Target, acyl carrier protein from an unclassified Pseudomonas (possibly one domain of it): MNATPLAVIADYFLREPNELLPHLHLIDDLGADSLEILEITEALNERLGIDIPERQLAHIRTVGELCALAHSQIR

Starting binder, a nanobody, with both chains numbered straight along the sequence shown: QVQLVESGGGLVQAGGSLRLSCAASRRTSLIDAMAWFRQAPGKEREFVAKIEWLGSSTTYGDSVKGRFTISRDKGKNTVYLQMDSLKPEDTAVYYCAAEIRTRLSGVVERPIYWGQGTQVTVSS

Predicted complex (target, then binder):
């Protein structure tokens, strides 16, 4: 089965995908720091075969927003 | 390895207040919950308060309800215990604990990590 953005993010946090509600903040709710945001992004790029622009990451705050950004990069 | 560091303990007169802090050293994005326990001389360790990381739901032991408040800073790895209306019976070593997710051989486990404790002494 190919990974989805949500599955990749959930795996990074060692959580089930259904625990990662779209409105949860990566930093404020899930406790990620800036290094972890970069690590999640690299995991998304590697696992999905995409290249998320770092500039667009500056506007990402929630699980749902990161998923949408990752989906937008899938061709 | 995660380390928990408590601070804020000390000597205070009955009726006074103290604020304890506990900071986790790294990978705090894997925390499920943090809690405070206490142990007085000759007694078993007693649950004081717990805060769940997602949703910030709190639970208190009966002996401290209404007097103690557990909280956390959003975006930080620190939990606090505000202790008001302190009584001599609150004298104990206070321990910070964290339930933290880890992956061992493909299985996610949730071991509990403990701090070394901080002494709180409430004088009459």
């Amino acid at each position: 089965m190919n990974a989805t953005p949500l599955a990749v993010i959930a795996d990074y946090f060692l959580r089930e995908p259904n625990e990662l509600l779209p409105h949860l903040h990566l930093i404020d709710d899930l406790g990620a720091d800036s290094l972890e945001i970069l690590e999640i992004t690299e995991a998304l790029n590697e696992r999905l075969g995409i290249d998320i622009p770092e500039r667009q990451l500056a506007h990402i705050r929630t699980v749902g927003e990161l998923c949408a950004l990752a989906h937008s990069q899938i061709r | 390895q995660v380390q928990l560091v408590e601070s804020g303990g000390g000597l205070v007169q009955a009726g006074g207040s103290l604020r304890l802090s506990c900071a986790a050293s790294r990978r705090t994005s894997l925390i499920d919950a943090m809690a405070w326990f206490r142990q007085a001389p000759g007694k078993e360790r007693e649950f004081v308060a717990k805060i769940e990381w997602l949703g910030s739901s709190t639970t208190y032991g009966d002996s401290v309800k209404g007097r103690f408040t557990i909280s956390r800073d959003k975006g930080k790895n620190t939990v606090y215990l505000q202790m008001d209306s302190l009584k001599p019976e609150d004298t104990a070593v206070y321990y910070c604990a964290a339930e933290i997710r880890t992956r061992l051989s493909g299985v996610v486990e949730r071991p509990i990590y403990w701090g070394q404790g901080t002494q709180v002494t409430v004088s009459s």

The structures here are computed, and so is every verdict of better or worse: they come from modelled interfaces, not from experiments.

### Candidate 1: positions 29, 32 and 101

Arginine in place of Ser29, glutamine in place of Asp32 and glutamate in place of Arg101 are worth a look together, because the trio is predicted to impair binding to the target badly. The starting design stays the current lead.

In that lead, Ser29 in the first loop (CDR1) packs on the target's Phe13 and Gly31 and hydrogen-bonds to its Glu36. Asp32, in the same loop, only grazes the target's Arg15. Arg101 in the third loop (CDR3) hydrogen-bonds to the backbone of the target's Phe13 and packs on its Leu14 and Arg15. With the swaps, the model finds no dependable placement, so there are no new contacts to read. One possible reason is size: arginine is much bulkier than the serine it replaces.

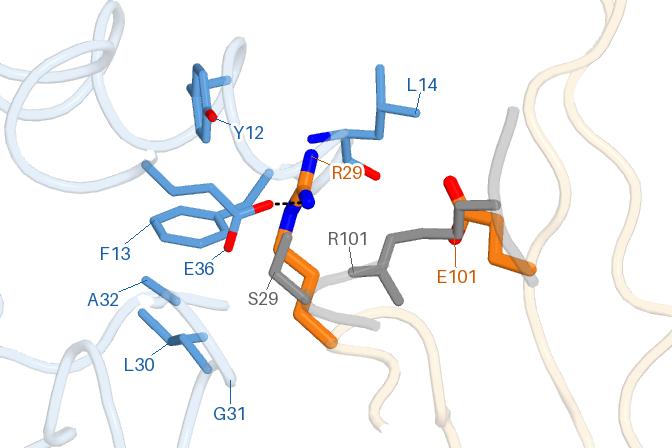
Arginine in place of Ser29 and glutamate in place of Arg101, with the old side chains in gray, the new ones in orange and the target's Tyr12, Phe13, Leu14, Leu30, Gly31, Ala32 and Glu36 in blue. Here and below, any dashes link polar atoms that lie close in one sampled model; a bond that most other predictions lack is treated as absent in the text.

### Candidate 2: positions 54 and 55

After proline in place of Leu54 and glutamine in place of Gly55, the predicted affinity for the target is higher. Both swaps carry forward into the current lead.

These sit in the second loop (CDR2). Leu54 packs on the target's Arg15, Leu24, Asp29 and Leu30; Pro54 gives up Arg15 but keeps the other three. Gln55 lightly touches the target's Leu21, His23 and Leu24, where glycine had no steady contact. Elsewhere, the backbone of the binder's Ile31 now hydrogen-bonds to the target's Arg15, and the side chain of its Arg72 to the backbone of the target's Asp29. Ser29 loses its packing on Gly31. Proline is nonpolar, which probably helps it stay against the two leucines.

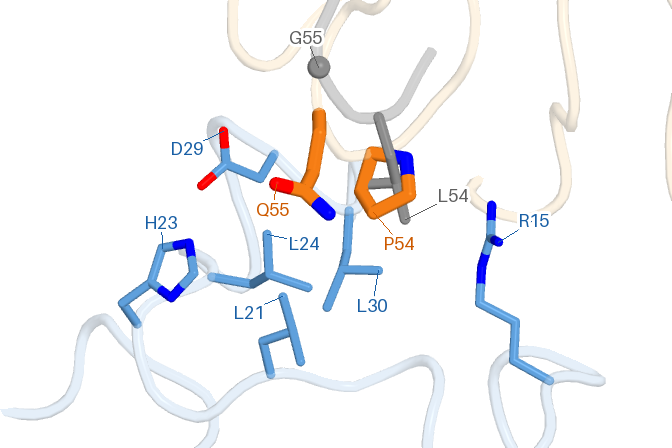
Proline in place of Leu54 and glutamine in place of Gly55, shown with the target's Arg15, Leu21, His23, Leu24, Asp29 and Leu30.

### Candidate 3: positions 30, 55 and 108

By the model's reckoning, the variant with glycine in place of Leu30, glycine in place of Gln55 and isoleucine in place of Val108 is a far weaker binder than the current lead, which stays.

Leu30 in CDR1 packs on the target's Phe13 and Leu14, and Val108 in CDR3 also packs on Leu14. Gln55 makes only its light contacts. The variant's binding pose can't be trusted, so the swaps can't be judged separately. Still, glycine has no side chain to cover Phe13 and Leu14, which may account for part of the loss.

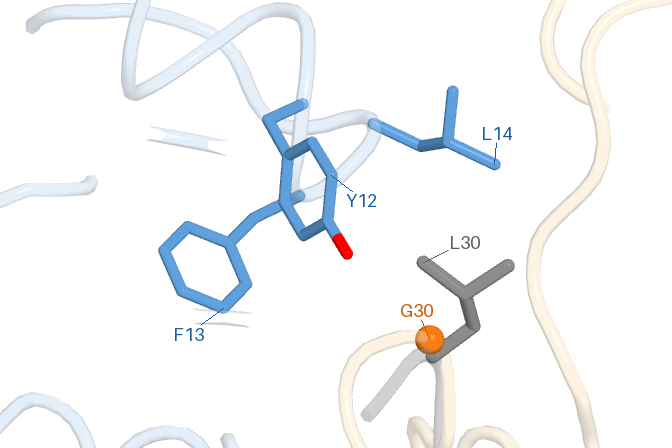
Glycine in place of Leu30, shown with the target's Tyr12, Phe13 and Leu14.

### Candidate 4: positions 31 and 102

Alanine in place of Ile31 and valine in place of Thr102 are likely, relative to the current lead, neutral for binding the target. The lead keeps Ile31 and Thr102.

Residue 31, in CDR1, reaches the target's Arg15 through a backbone hydrogen bond, and Ala31 keeps it. Residue 102, in CDR3, brushes the target's Leu14 either way. Since the bond at 31 uses the backbone, trimming the side chain plausibly costs little.

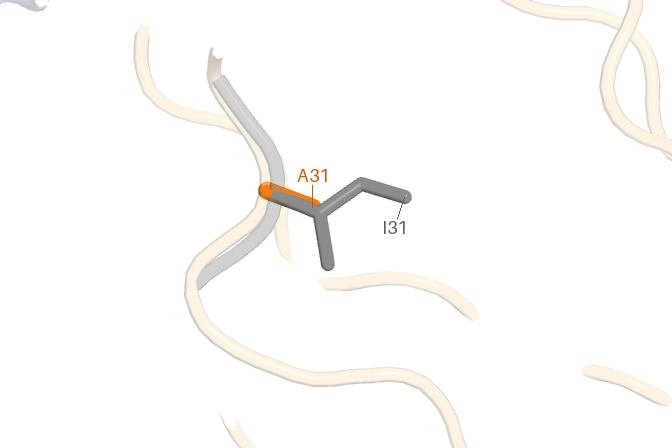
Alanine in place of Ile31, with no target residue close enough to be drawn.

### Candidate 5: positions 30, 54 and 111

It is binding to the target that is assessed for glutamine in place of Leu30, leucine in place of Pro54 and leucine in place of Pro111; the variant is predicted to bind much less strongly than the current lead, which stays.

Leu30 packs on the target's Phe13 and Leu14, and Pro54 on its Leu24, Asp29 and Leu30. Pro111, in CDR3, has no steady contact to lose. No reliable pose comes out for the variant. Glutamine trades a nonpolar side chain for a polar, uncharged one beside Phe13, a likely handicap, but the blame can't be divided among the three.

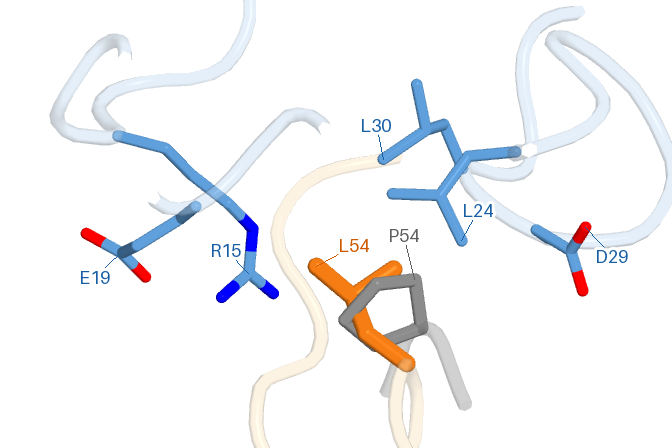
Leucine in place of Pro54, shown with the target's Arg15, Glu19, Leu24, Asp29 and Leu30.

### Candidate 6: positions 27 and 103

Predicted affinity after asparagine in place of Arg27 and tyrosine in place of Arg103 stands far below that of the current lead, so neither is kept.

Arg27, in CDR1, hydrogen-bonds to the backbone of the target's Gly31 and forms a salt bridge with its Asp33. Arg103, in CDR3, has a salt bridge with the target's Asp11 and packs on its Leu14. The model can't place the variant with any assurance. Tyrosine carries no positive charge to pair with Asp11, which may well matter, though the two swaps come together.

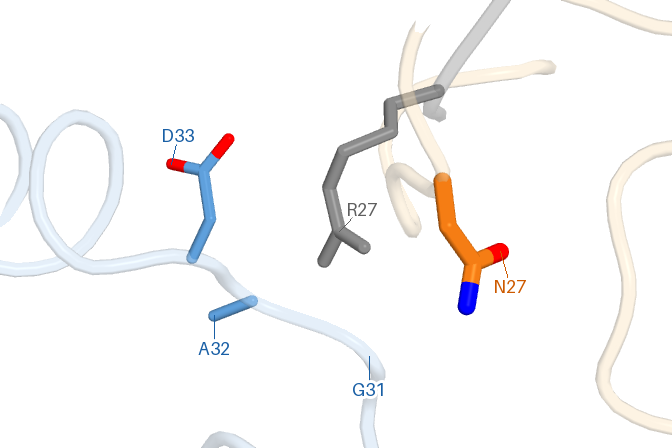
Asparagine in place of Arg27, shown with the target's Gly31, Ala32 and Asp33.

### Candidate 7: positions 30, 32 and 101

Valine in place of Leu30, tyrosine in place of Asp32 and glutamine in place of Arg101 are worth a look as a set, because the set is predicted to impair binding to the target severely. The current lead is unchanged.

Leu30 packs on the target's Phe13 and Leu14, while Asp32 barely reaches its Arg15. Arg101 does more: it hydrogen-bonds to the backbone of the target's Leu14, packs on Leu14 and Arg15, and forms a salt bridge with Glu19, despite the like charge of Arg15 nearby. The variant's pose is too uncertain to interpret. Uncharged glutamine can't replace the salt bridge to Glu19, a probable contributor.

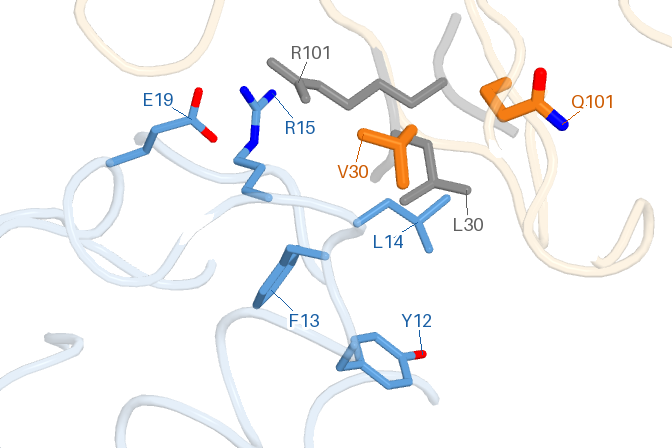
Glutamine in place of Arg101 and valine in place of Leu30, shown with the target's Tyr12, Phe13, Leu14, Arg15 and Glu19.

### Candidate 8: positions 30 and 102

After arginine in place of Leu30 and valine in place of Thr102, the predicted affinity for the target is higher. Both swaps join the current lead.

Leu30 packs on the target's Phe13 and Leu14. Arg30 packs on Tyr12 and Leu14 instead, hydrogen-bonds to the backbone of Tyr12 and forms a salt bridge with Glu36. Val102 brushes Leu14 just as threonine did. The binder's Arg72 also gains a salt bridge with the target's Asp29. Arginine's positive charge suits Glu36, so it plausibly drives the gain, though no variant tests it alone.

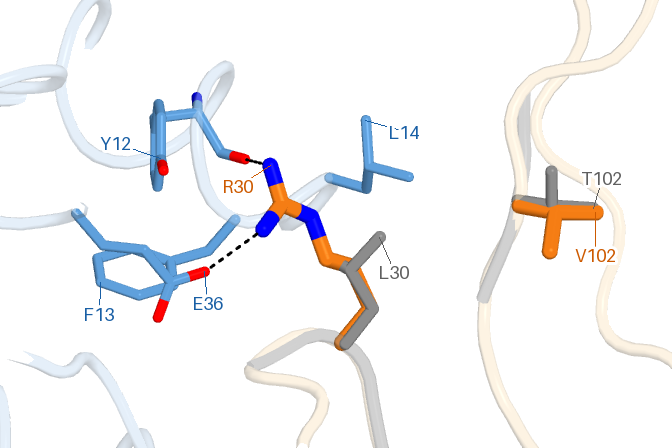
Arginine in place of Leu30 and valine in place of Thr102, shown with the target's Tyr12, Phe13, Leu14 and Glu36.

### Candidate 9: positions 27, 105 and 107

By the model's reckoning, the variant with threonine in place of Arg27, leucine in place of Ser105 and threonine in place of Val107 is a weaker binder than the current lead, which stays.

Arg27 hydrogen-bonds to the backbone of the target's Gly31 and Ala32 and packs on its Asp33; Thr27 only skims Gly31 and Glu36. Positions 105 and 107, in CDR3, have no steady contact before or after. Arg30 loses its packing on Tyr12, and Arg72 its salt bridge with Asp29. The thinner contacts fit the drop, but they don't show which swap causes it.

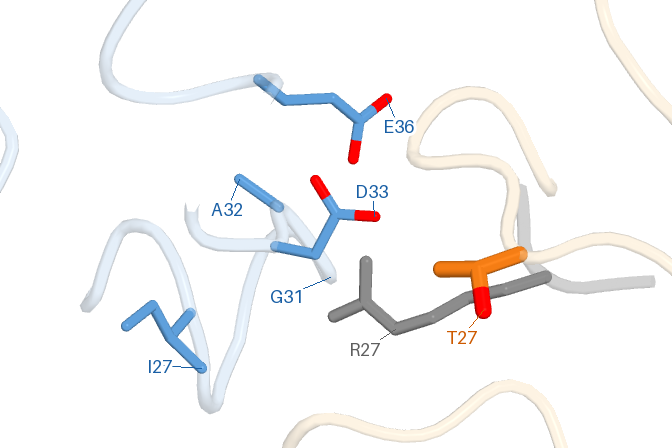
Threonine in place of Arg27, shown with the target's Ile27, Gly31, Ala32, Asp33 and Glu36.

### Candidate 10: positions 27 and 30

Histidine in place of Arg27 and leucine in place of Arg30 are likely, relative to the current lead, detrimental to binding the target. Neither is kept.

His27 still hydrogen-bonds to the backbone of the target's Gly31 and packs on Asp33, but loses Ala32. Leu30 packs on Phe13 and Leu14 again, without arginine's bond to the Tyr12 backbone or its salt bridge with Glu36. Salt bridges from Arg72 to Asp29 and from Arg101 to Glu19 also go, as does the Ile31 backbone bond to Arg15; Arg101 gains a bond to the Phe13 backbone. Leucine has no charge to offer Glu36, a likely part of the loss.

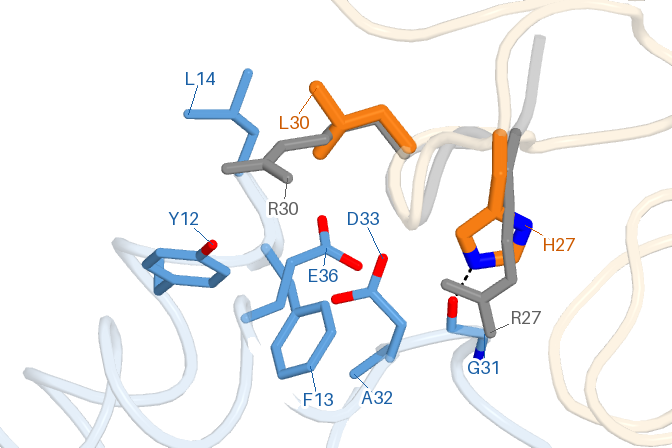
Histidine in place of Arg27 and leucine in place of Arg30, shown with the target's Tyr12, Phe13, Leu14, Gly31, Ala32, Asp33 and Glu36.

### Candidate 11: positions 30 and 54

It is binding to the target that is assessed for lysine in place of Arg30 and alanine in place of Pro54; the variant is predicted to bind less strongly than the current lead, which stays.

Lys30 keeps the hydrogen bond to the Tyr12 backbone and packs on Phe13 and Leu14, but loses the salt bridge with Glu36. Pro54 packs on the target's Leu24, Asp29 and Leu30, whereas Ala54 makes only faint contact with Arg15, Leu24 and Asp29. Arg101 also loses its salt bridge with Glu19. Alanine's smaller side chain probably covers less of the target, but the two swaps can't be told apart.

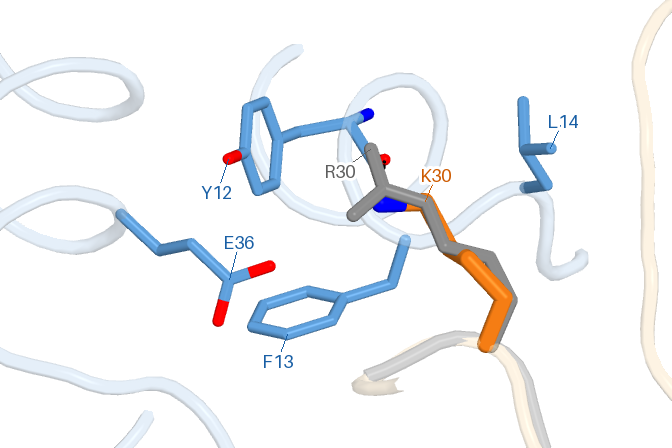
Lysine in place of Arg30, shown with the target's Tyr12, Phe13, Leu14 and Glu36.

### Candidate 12: positions 27, 31 and 105

Predicted affinity after threonine in place of Arg27, alanine in place of Ile31 and leucine in place of Ser105 stands above that of the current lead. All three carry forward.

This time Thr27 hydrogen-bonds to the target's Glu36 and packs on it, replacing arginine's contacts with Gly31, Ala32 and Asp33. Ala31 keeps its backbone bond to Arg15, and Leu105 touches nothing steadily. Arg72 loses its salt bridge with Asp29, and the binder's Gly75 a backbone bond with Asp28. Polar threonine suits Glu36, but candidate 9 has the same swaps at 27 and 105 and does worse, so the contacts don't fully explain the gain.

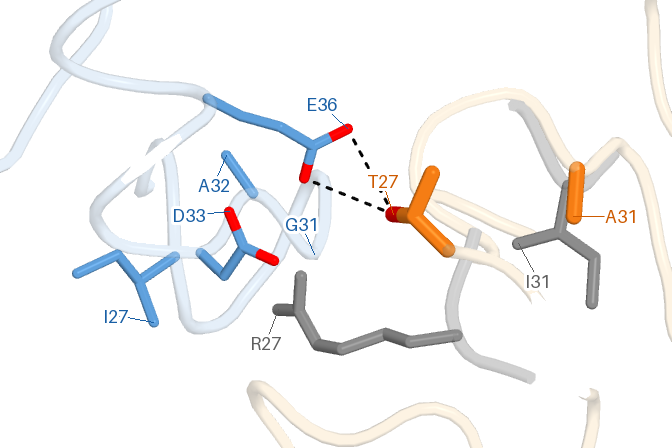
Threonine in place of Arg27 and alanine in place of Ile31, shown with the target's Ile27, Gly31, Ala32, Asp33 and Glu36.

### Candidate 13: positions 31 and 54

Glutamate in place of Ala31 and lysine in place of Pro54 are worth a look as a pair, because the pair is predicted to impair binding to the target heavily. The current lead stays.

Glu31 keeps the backbone bond to Arg15. Lys54 loses all of proline's packing on Leu24, Asp29 and Leu30. The binder's Trp53 now packs on Arg15 and Leu30, and its Lys74 forms a salt bridge with Asp29, but Thr27 lets go of Glu36. Charged lysine is a poor match for the leucines proline covered, a plausible part of the trouble.

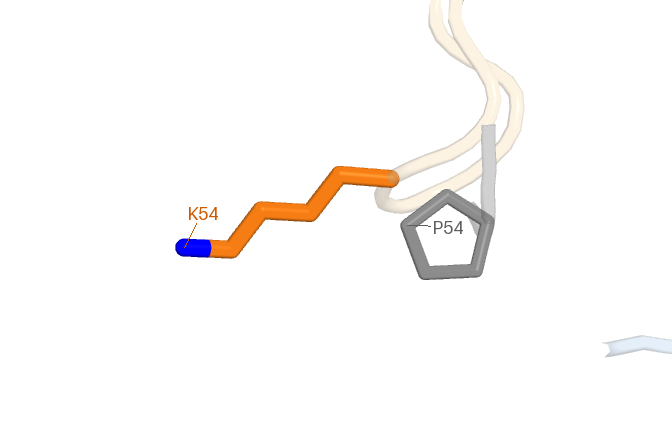
Lysine in place of Pro54, with the old binder laid onto the new pose and no target residue close enough to be drawn.

### Candidate 14: positions 29 and 31

After aspartate in place of Ser29 and tyrosine in place of Ala31, the predicted affinity for the target is much lower. Neither is kept.

Ser29 packs on the target's Phe13 and Gly31 and hydrogen-bonds to Glu36; Ala31 contributes its backbone bond to Arg15. The variant has no pose firm enough to compare. Aspartate would bring a negative charge near Glu36, so repulsion is a reasonable suspect, with tyrosine's bulk not ruled out.

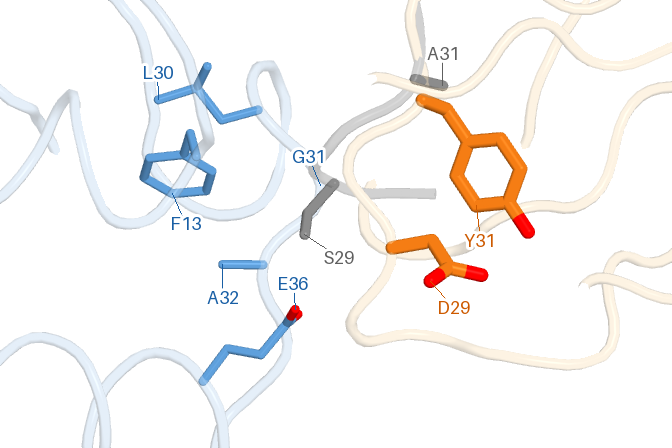
Aspartate in place of Ser29 and tyrosine in place of Ala31, laid onto the earlier design's pose, with the target's Phe13, Leu30, Gly31, Ala32 and Glu36.

### Candidate 15: positions 54 and 103

By the model's reckoning, the variant with glutamine in place of Pro54 and leucine in place of Arg103 is a far weaker binder than the current lead, which stays.

Pro54 packs on the target's Leu24, Asp29 and Leu30. Arg103 holds a salt bridge with Asp11 and packs on Leu14. The model doesn't commit to a placement for the variant. Leucine could still pack but can't pair with Asp11's charge, which probably hurts; glutamine's share is unknown.

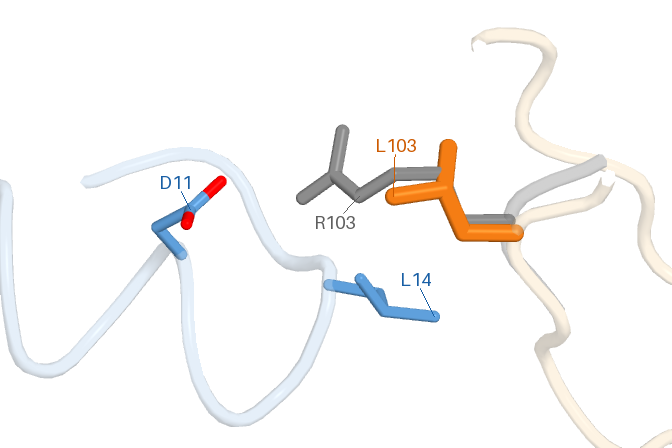
Leucine in place of Arg103, laid onto the earlier design's pose, with the target's Asp11 and Leu14.

### Candidate 16: positions 30, 102 and 103

Asparagine in place of Arg30, tyrosine in place of Val102 and tyrosine in place of Arg103 are likely, relative to the current lead, strongly detrimental to binding the target. The lead is unchanged.

Arg30 hydrogen-bonds to the Tyr12 backbone and packs on the target's Tyr12, Phe13 and Leu14. Val102 just meets Leu14, and Arg103 pairs with Asp11. Again there is no trustworthy pose. Two positive charges disappear from a site with several acidic residues, a likely handicap that doesn't single out either position.

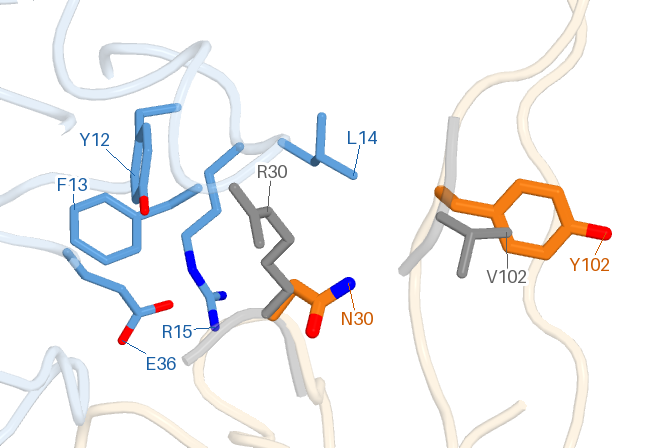
Asparagine in place of Arg30 and tyrosine in place of Val102, laid onto the earlier design's pose, with the target's Tyr12, Phe13, Leu14, Arg15 and Glu36.

### Candidate 17: positions 30, 32 and 101

It is binding to the target that is assessed for lysine in place of Arg30, glycine in place of Asp32 and aspartate in place of Arg101; the variant is predicted to bind far less strongly than the current lead, which stays.

Asp32 now has a salt bridge with the target's Arg15, which glycine can't make. Arg101 hydrogen-bonds to the Leu14 backbone and forms a salt bridge with Glu19. The variant's pose is unresolved. Aspartate at 101 would set a negative charge near Glu19, so lost pairing at both positions is a fair guess at the cause.

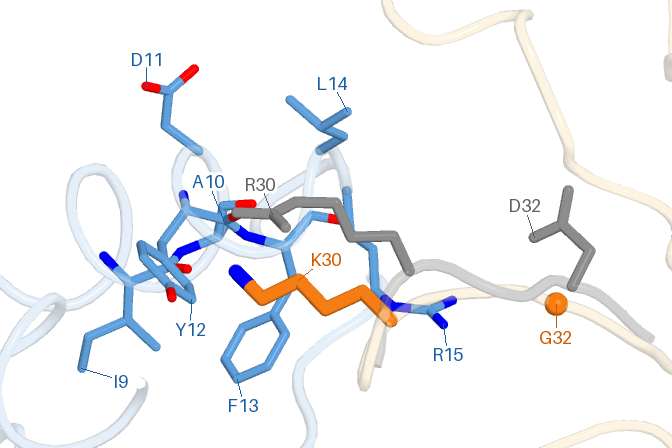
Lysine in place of Arg30 and glycine in place of Asp32, laid onto the earlier design's pose, with the target's Ile9, Ala10, Asp11, Tyr12, Phe13, Leu14 and Arg15.

### Where the design ends up

The best design overall is the lead set by candidate 12. It is predicted to bind far better than the starting nanobody, with moderate confidence in its modelled interface: QVQLVESGGGLVQAGGSLRLSCAASRTTSRADAMAWFRQAPGKEREFVAKIEWPQSSTTYGDSVKGRFTISRDKGKNTVYLQMDSLKPEDTAVYYCAAEIRVRLLGVVERPIYWGQGTQVTVSS

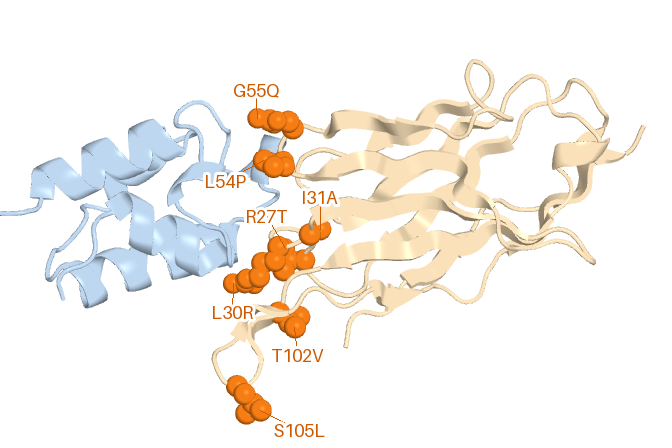
The whole final complex, with the target in pale blue, the binder in pale orange and the side chains that differ from the start as orange spheres.

### What this target wants from a binder

The predictions favor positive charge in CDR3. Arg101 pairs with the target's Glu19 and Arg103 with its Asp11, and every variant that replaces either one falls far behind, though always alongside other swaps.

In CDR1, position 30 favors arginine, which reaches the Tyr12 backbone and packs on the surface around it. Glycine, glutamine, valine, asparagine, leucine and lysine all appear in losing combinations. Keep Ser29, near Glu36, and Asp32, near Arg15. Position 31 works through its backbone: alanine is fine, while glutamate and tyrosine appear in variants that fail. Threonine at 27 can serve Glu36, but its benefit depends on its company.

In CDR2, position 54 wants compact, nonpolar proline against Leu24 and Leu30. Leucine, alanine, lysine and glutamine there all sit in losing variants.

So avoid removing the CDR3 arginines, adding negative charge near Glu19 or Glu36, or putting a charged side chain at 54. Most swaps were tested in groups, so treat these as leanings rather than rules.